A nanobody against a DUF2794 domain

The surface this nanobody covers is made of strands, their connecting loops and a helical stretch, and it mixes hydrophobic side chains with polar and charged ones. It belongs to a DUF2794 domain-containing protein from Alphaproteobacteria. Every structure and outcome here is computed by a predictive model, and nothing is measured in a laboratory.

Target sequence: MSVKLKSEFSSFQRLELHMIQSVYGRGVAAGIWKDYAIDIGQAVAVFSIYRNASEVPVYQVIKDPKLRNKQGQYRVVTQTGQILKRGDDLKQVLKSLDKFQTHLSVV

Starting nanobody: QVQLVESGGGLVQAGGSLRLSCAASGFTFSANAVAWYRQAPGKEREWVAAIFLGNNAAKYADSVKGRFTISRDNAKNTVYLQMNSLKPEDTAVYYCYVDYDSEYWGQGTQVTVSA

The two are predicted to dock like this:
Amino acid sequence: MSVKLKSEFSSFQRLELHMIQSVYGRGVAAGIWKDYAIDIGQAVAVFSIYRNASEVPVYQVIKDPKLRNKQGQYRVVTQTGQILKRGDDLKQVLKSLDKFQTHLSVV
Amino acid sequence: QVQLVESGGGLVQAGGSLRLSCAASGFTFSANAVAWYRQAPGKEREWVAAIFLGNNAAKYADSVKGRFTISRDNAKNTVYLQMNSLKPEDTAVYYCYVDYDSEYWGQGTQVTVSA
């Protein structure tokens, strides 16, 4: 389609949202988090993941199209504001969230 | 390009208040989570607060919770740290932090709280 969907807003594509919601859903099943919200802004789209009734997200998945083919259009942000993983391959970026769902050896 | 410039530090008596500002150029705060860190003499830099995208949710270190408030003014591309009920242990250099295309730190602003 050549029609420019010239929006001042960024959004997740259907396949991107499906991938994010799949990872989110596994965390719900594992009891790691309970809620999410989607925010669509002028520059970025944000998928926020919440552990509980808290209004502070435990993770945010951010899509920033301006960074595509540079530092990566996808990133996961932690509660300190630091980036856990970034890149252009959403599946690889989302693996950082799957690792936190798996209970590994204690130490 | 990307620069973070802190201001608003100074000398204040215990129980007083200060408002720190962090002005950004070369990117927009509206597209990034932003944090404040501080470093006291002889100690490691410690996280103080962060503000996130979406509903302007904010998270605070336990030592400052209830006394400090982080906020963002997207029109001015500026993040603030309102510091109330200051204590001598809040004495430190305060740094603004963002991770956009790499990690960026401001130059820091000194806060000194006298007894």

Residues are numbered sequentially along each chain, without an antibody numbering scheme. Substitutions are always in the binder, and each candidate is made from and compared with the running best, initially the starting design.

1. What does p.Ala57Arg do in CDR2, where the alanine only grazes target Glu55, Val56 and Pro57? The calculation strongly disfavors it, and no reliable binding arrangement emerges. Arginine could complement the glutamate, but its bulk may be hard to accommodate with the rest of the binder unchanged.

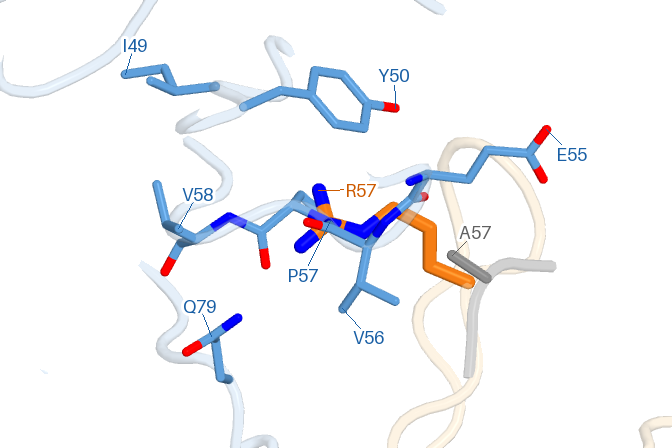
The p.Ala57Arg variant is overlaid on the earlier pose near target Glu55, Val56 and Pro57, with the old side chain gray, the new one orange and target residues blue. The close-ups each come from a single predicted structure, whose polar contacts are dashed; a bond that most other predictions lack is treated as absent in the text.

2. Phe52 in CDR2 rests against target Pro57 and Gln79, so how does p.Phe52Pro fare? Predicted binding is far weaker, and the model cannot place the binder confidently. Proline has little reach and constrains the backbone, so it probably sacrifices packing and may distort the loop.

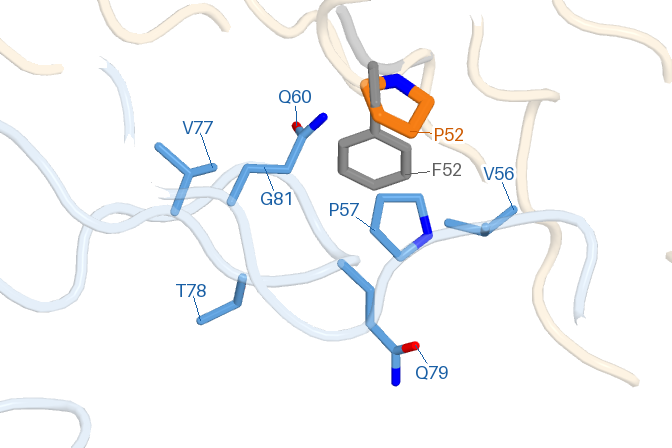
The p.Phe52Pro site is shown with target Pro57, Gln60, Val77 and Gln79.

3. What follows from p.Asn32Gly, at a CDR1 residue that just brushes target Arg75? This candidate scores far below the starting design, with an uncertain pose. So faint a contact does not explain the drop, though glycine may leave the loop too flexible.

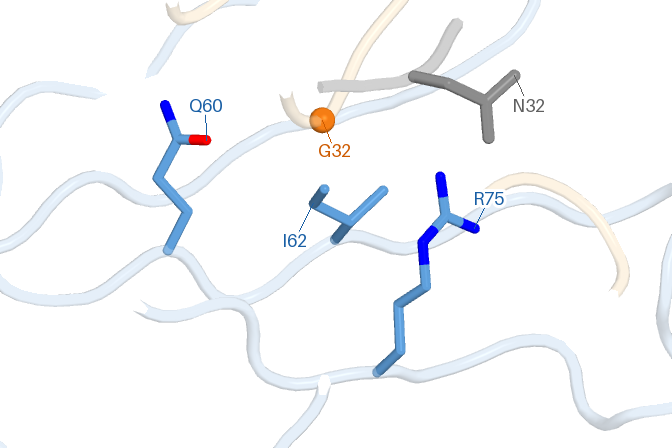
Target Gln60, Ile62 and Arg75 appear beside p.Asn32Gly.

4. Tyr100 in CDR3 lies against target Leu67, and its backbone hydrogen-bonds to target Arg86. How does the model respond to p.Tyr100Phe? It finds the candidate much less likely to bind and offers no dependable pose. Only the hydroxyl is removed, which suggests that this group matters, although the starting contacts do not show why.

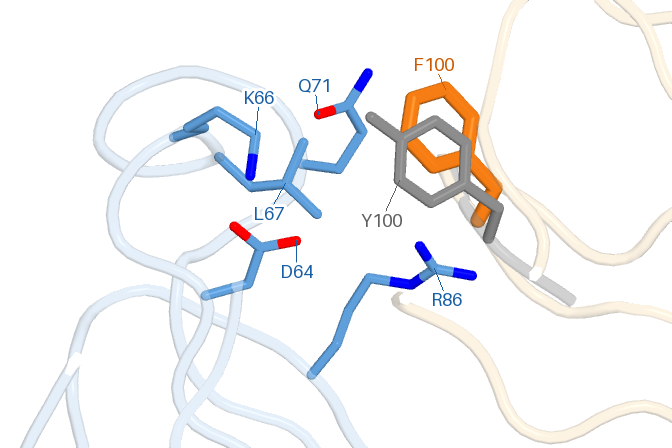
The p.Tyr100Phe site is drawn with target Asp64, Leu67 and Arg86.

5. What is the effect of p.Ala50Val/p.Tyr97Leu/p.Asp101Ser? In CDR2, Ala50 touches target Thr80; in CDR3, Tyr97 meets target Gln82, while Asp101 contacts target Gln71 and bonds through its backbone to target Arg86. The set is predicted to destabilize the complex greatly, leaving its geometry unresolved. Crowding by valine, loss of the ring or loss of the charge could each contribute, but none is isolated.

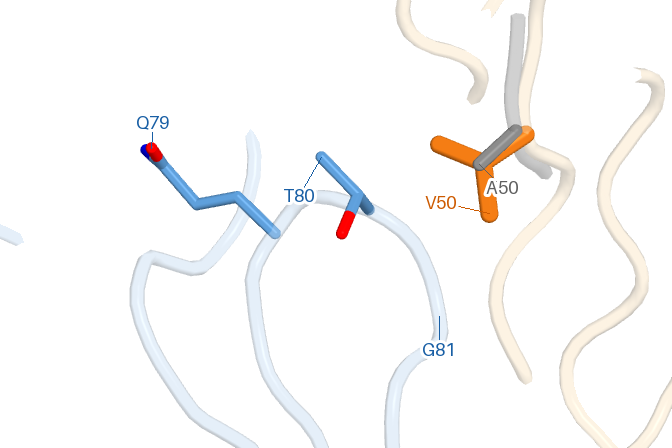
The p.Ala50Val substitution is shown near target Gln79, Thr80 and Gly81.

6. How does p.Asn32Glu alter the faint contact between binder Asn32 and target Arg75? The candidate is heavily disfavored by the calculation, and no trustworthy pose shows whether a salt bridge forms. A longer, charged side chain may fit this spot poorly despite the arginine nearby.

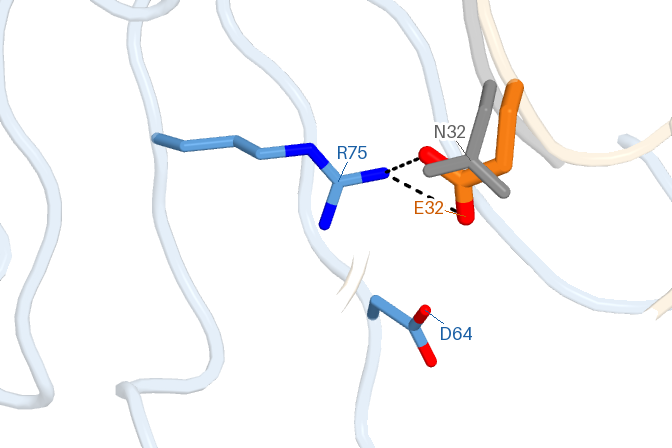
Target Asp64 and Arg75 are drawn with p.Asn32Glu.

7. What happens with p.Asn32Ala/p.Ala57Arg/p.Ala58Gly, where the old residues lightly touch target Arg75, the Glu55 to Pro57 stretch and Val56, respectively? Predicted binding is stronger, and all three substitutions enter the running best. Arg57 hydrogen-bonds to the backbone of target Ser54, Gly58 still grazes target Val56, and Ala32 has no lasting contact. Elsewhere, binder Thr28 gains a hydrogen bond to target Lys66, binder Asp99 gains one to the target Ile83 backbone, and binder Phe52 reaches target Val56, while binder Tyr37 loses its bond to target Gln82. Arginine alone was disfavored, so context matters: the neighboring glycine may let it settle, though credit cannot be divided.

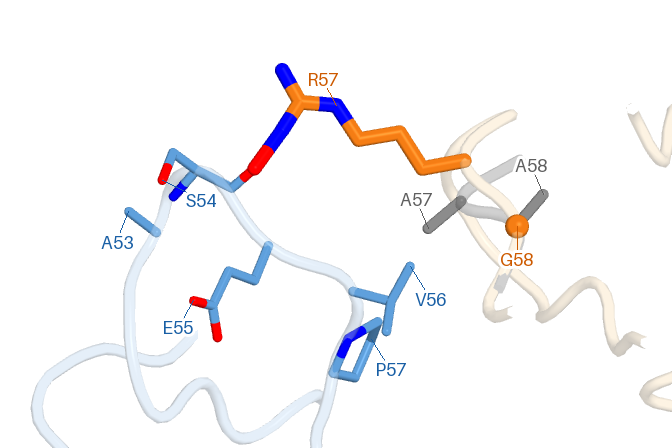
The p.Ala57Arg/p.Ala58Gly pair is shown with target Ser54, Glu55, Val56 and Pro57.

8. Asn55 in CDR2 makes only glancing contact with target Tyr50 and Pro57. Where does p.Asn55Gly leave the design? It scores above the running best and takes its place. Gly55 makes no persistent contact with the target, so the gain may come from an easier backbone turn in CDR2.

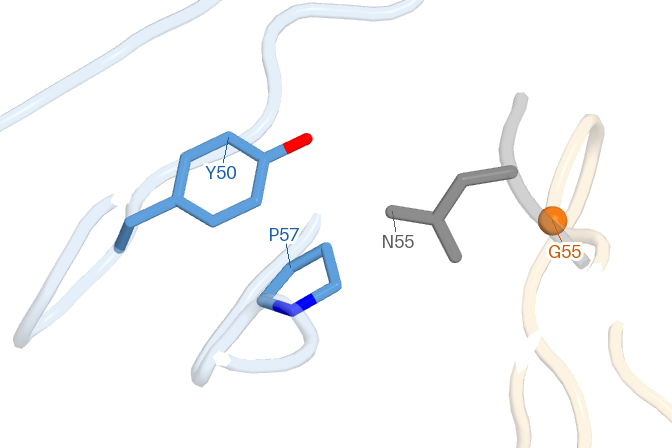
Target Tyr50 and Pro57 appear beside p.Asn55Gly.

9. What does p.Asp99Thr do in CDR3, where the aspartate forms a salt bridge with target Arg86, touches target Ile83 and hydrogen-bonds to its backbone? By the model, this candidate is less likely to bind. Threonine still touches Ile83 and bonds instead to the target Gly81 backbone, but the salt bridge is gone. Binder Tyr100 also loses its contact with target Arg75 and its backbone bond to Arg86, suggesting that the charge helps position the loop.

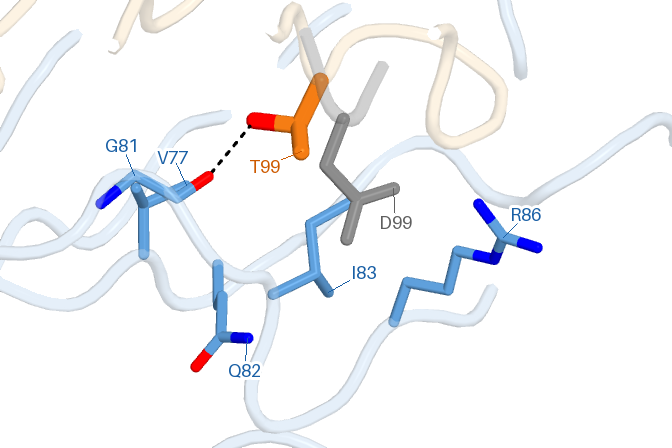
The p.Asp99Thr site is drawn with target Gly81, Ile83 and Arg86.

10. How does p.Lys59Gln compare, given that this CDR2 lysine lies along target Val56 and Gln79? Predicted binding is essentially unchanged, so the running best keeps lysine. Glutamine preserves the packing and adds hydrogen bonds to the side chain and backbone of Gln79. These may merely replace bonds to water, and the positive charge seems dispensable.

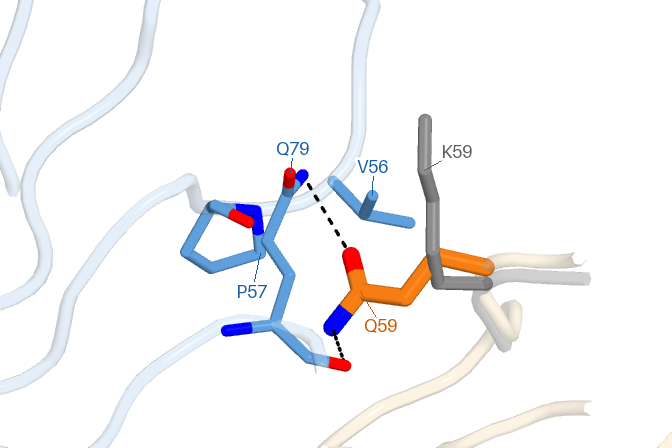
Target Val56, Pro57 and Gln79 are shown with p.Lys59Gln.

11. Binder Tyr100 now hydrogen-bonds to target Asp64, sits against target Leu67 and Arg75, and keeps its backbone bond to target Arg86. What comes of p.Tyr100Ser? The candidate scores far below the running best and cannot be positioned reliably. Serine offers a hydroxyl without the ring, and phenylalanine offered the reverse, so the site probably needs both.

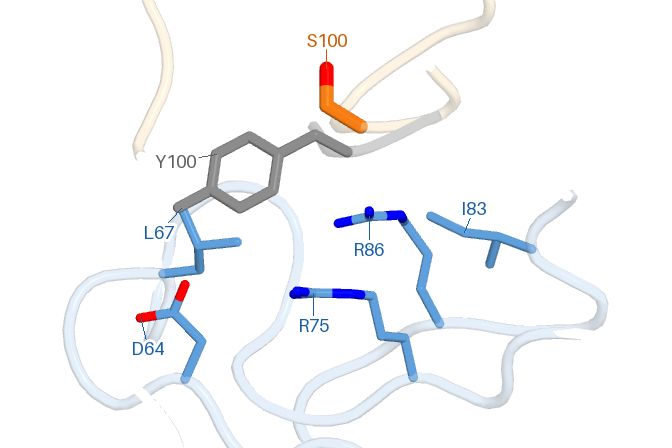
The p.Tyr100Ser site is shown with target Asp64, Leu67, Arg75 and Arg86.

12. What about p.Leu53Met/p.Arg57Tyr/p.Tyr97Gln? Leu53 in CDR2 contacts target Ile62 and bonds through its backbone to target Gln60, Arg57 bonds to the target Ser54 backbone, and Tyr97 rests on target Gln82. Predicted binding is much weaker, with no settled pose. Separate parts of the interface change together, so no single substitution can be blamed.

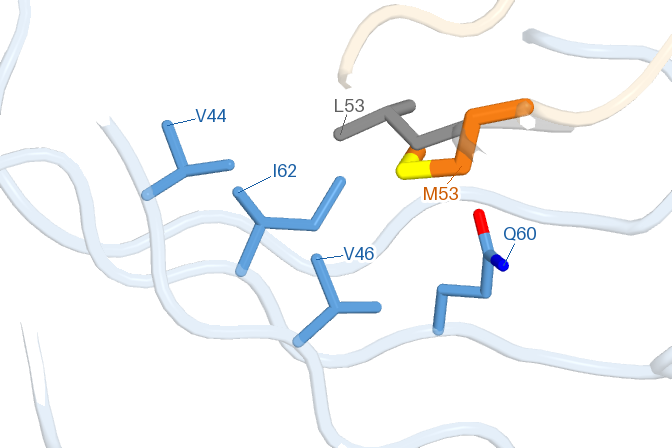
The p.Leu53Met substitution appears with target Val44, Val46, Gln60 and Ile62.

13. How does p.Leu53Gln fare alone, replacing the leucine that leans on target Ile62? It is predicted to destabilize the complex severely, and the binder's placement becomes uncertain. The backbone could in principle still bond to target Gln60, so the likelier cost is a polar amide against a hydrophobic surface.

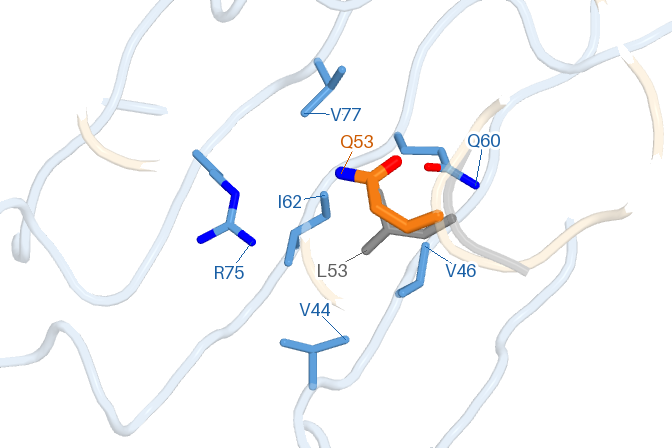
The p.Leu53Gln variant is overlaid on the earlier pose near target Val44, Val46, Gln60 and Ile62.

14. And what of p.Leu53Asn, a shorter side chain at the same contact with target Ile62? The calculation sharply disfavors it and finds no convincing pose. Asparagine resembles leucine in outline, so shape without hydrophobic character appears insufficient.

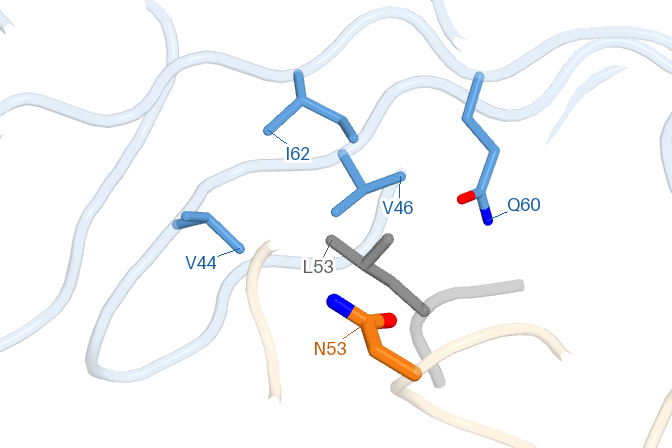
The p.Leu53Asn variant is laid onto the earlier pose beside target Val44, Val46, Gln60 and Ile62.

15. What does p.Gly58Ala/p.Asp99Ser/p.Asp101Tyr bring? Gly58 skims target Val56, Asp99 engages target Ile83 and Arg86, and Asp101 touches target Leu67 and Gln71. The model rates this candidate far less likely to bind. Ala58 and Tyr101 keep the old contacts, and Tyr101 adds a backbone bond to Arg86. Ser99 still touches Ile83 and bonds to the target Gly81 backbone, but lacks the salt bridge. Binder Arg57 shifts from target Ser54 to target Tyr50, and binder Tyr100 loses its bond to Arg86. The echo of p.Asp99Thr implicates the missing charge, though the other substitutions may contribute.

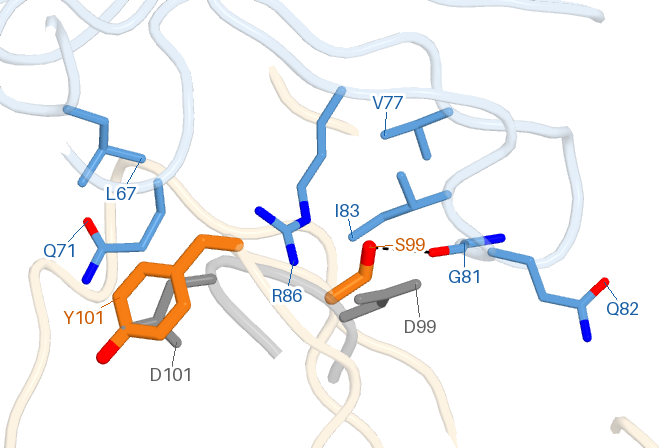
The p.Asp99Ser/p.Asp101Tyr pair is drawn with target Leu67, Gln71, Gly81, Ile83 and Arg86.

16. Binder Phe52 now nestles among target Pro57, Tyr59, Gln60, Val77, Thr78 and Gln79. How does p.Phe52Met compare? It is favored by the calculation and becomes the running best. Methionine touches the same residues, while binder Ala33 gains contact with target Gly81 and binder Asp99 loses its hydrogen bond to the target Ile83 backbone. A flexible hydrophobic chain may fit this hollow more closely than a rigid ring, while retaining the reach that proline lacks.

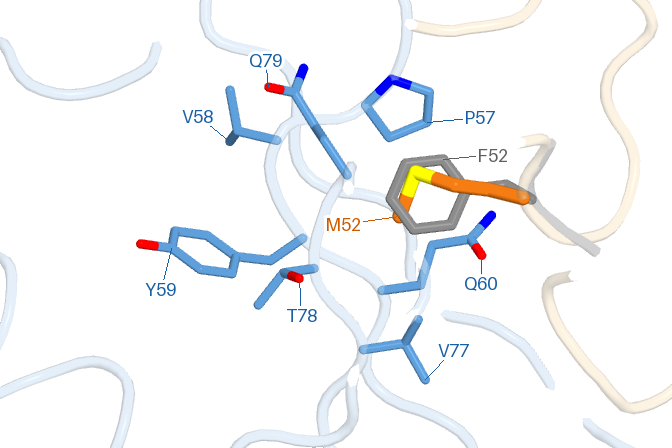
The p.Phe52Met site is shown among target Pro57, Tyr59, Gln60, Val77, Thr78 and Gln79.

The best design overall carries p.Asn32Ala/p.Phe52Met/p.Asn55Gly/p.Ala57Arg/p.Ala58Gly. Its predicted binding is far stronger than that of the starting design, and its interface is modelled with confidence.

Final nanobody: QVQLVESGGGLVQAGGSLRLSCAASGFTFSAAAVAWYRQAPGKEREWVAAIMLGGNRGKYADSVKGRFTISRDNAKNTVYLQMNSLKPEDTAVYYCYVDYDSEYWGQGTQVTVSA

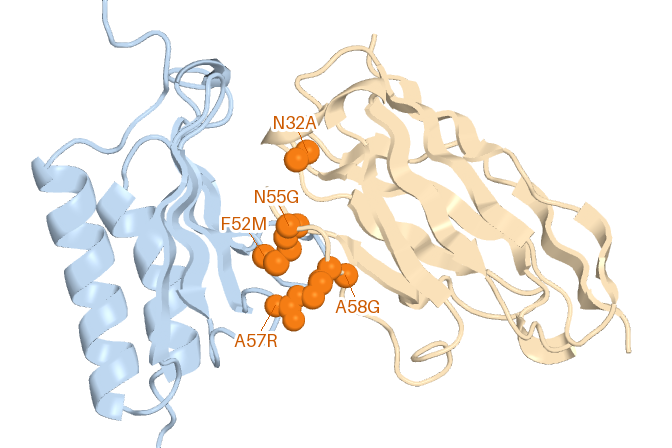
The whole final complex is shown with the target pale blue, the binder pale orange and the side chains that differ from the start as orange spheres.

For this target, the predictions favor hydrophobic packing from CDR2: methionine at binder position 52, between target Pro57 and Val77, and leucine at 53, against target Ile62. In CDR3 they favor aspartate at 99 to pair with target Arg86, and tyrosine at 100, with its ring against target Leu67 and Arg75 and its hydroxyl available to target Asp64. Binder framework residues Trp47 and Tyr37 hydrogen-bond to target Thr80 and Gln82 in the final model, though neither is varied.

Around these anchors, the predictions favor glycine at binder position 55 and accept lysine or glutamine at 59. Arginine at 57, reaching the backbone of target Ser54 and Glu55, is favored only in company with Ala32 and Gly58. They argue against proline at 52, polar amides at 53, loss of the charge at 99, loss of either ring or hydroxyl at 100, and glycine or glutamate as lone changes at 32.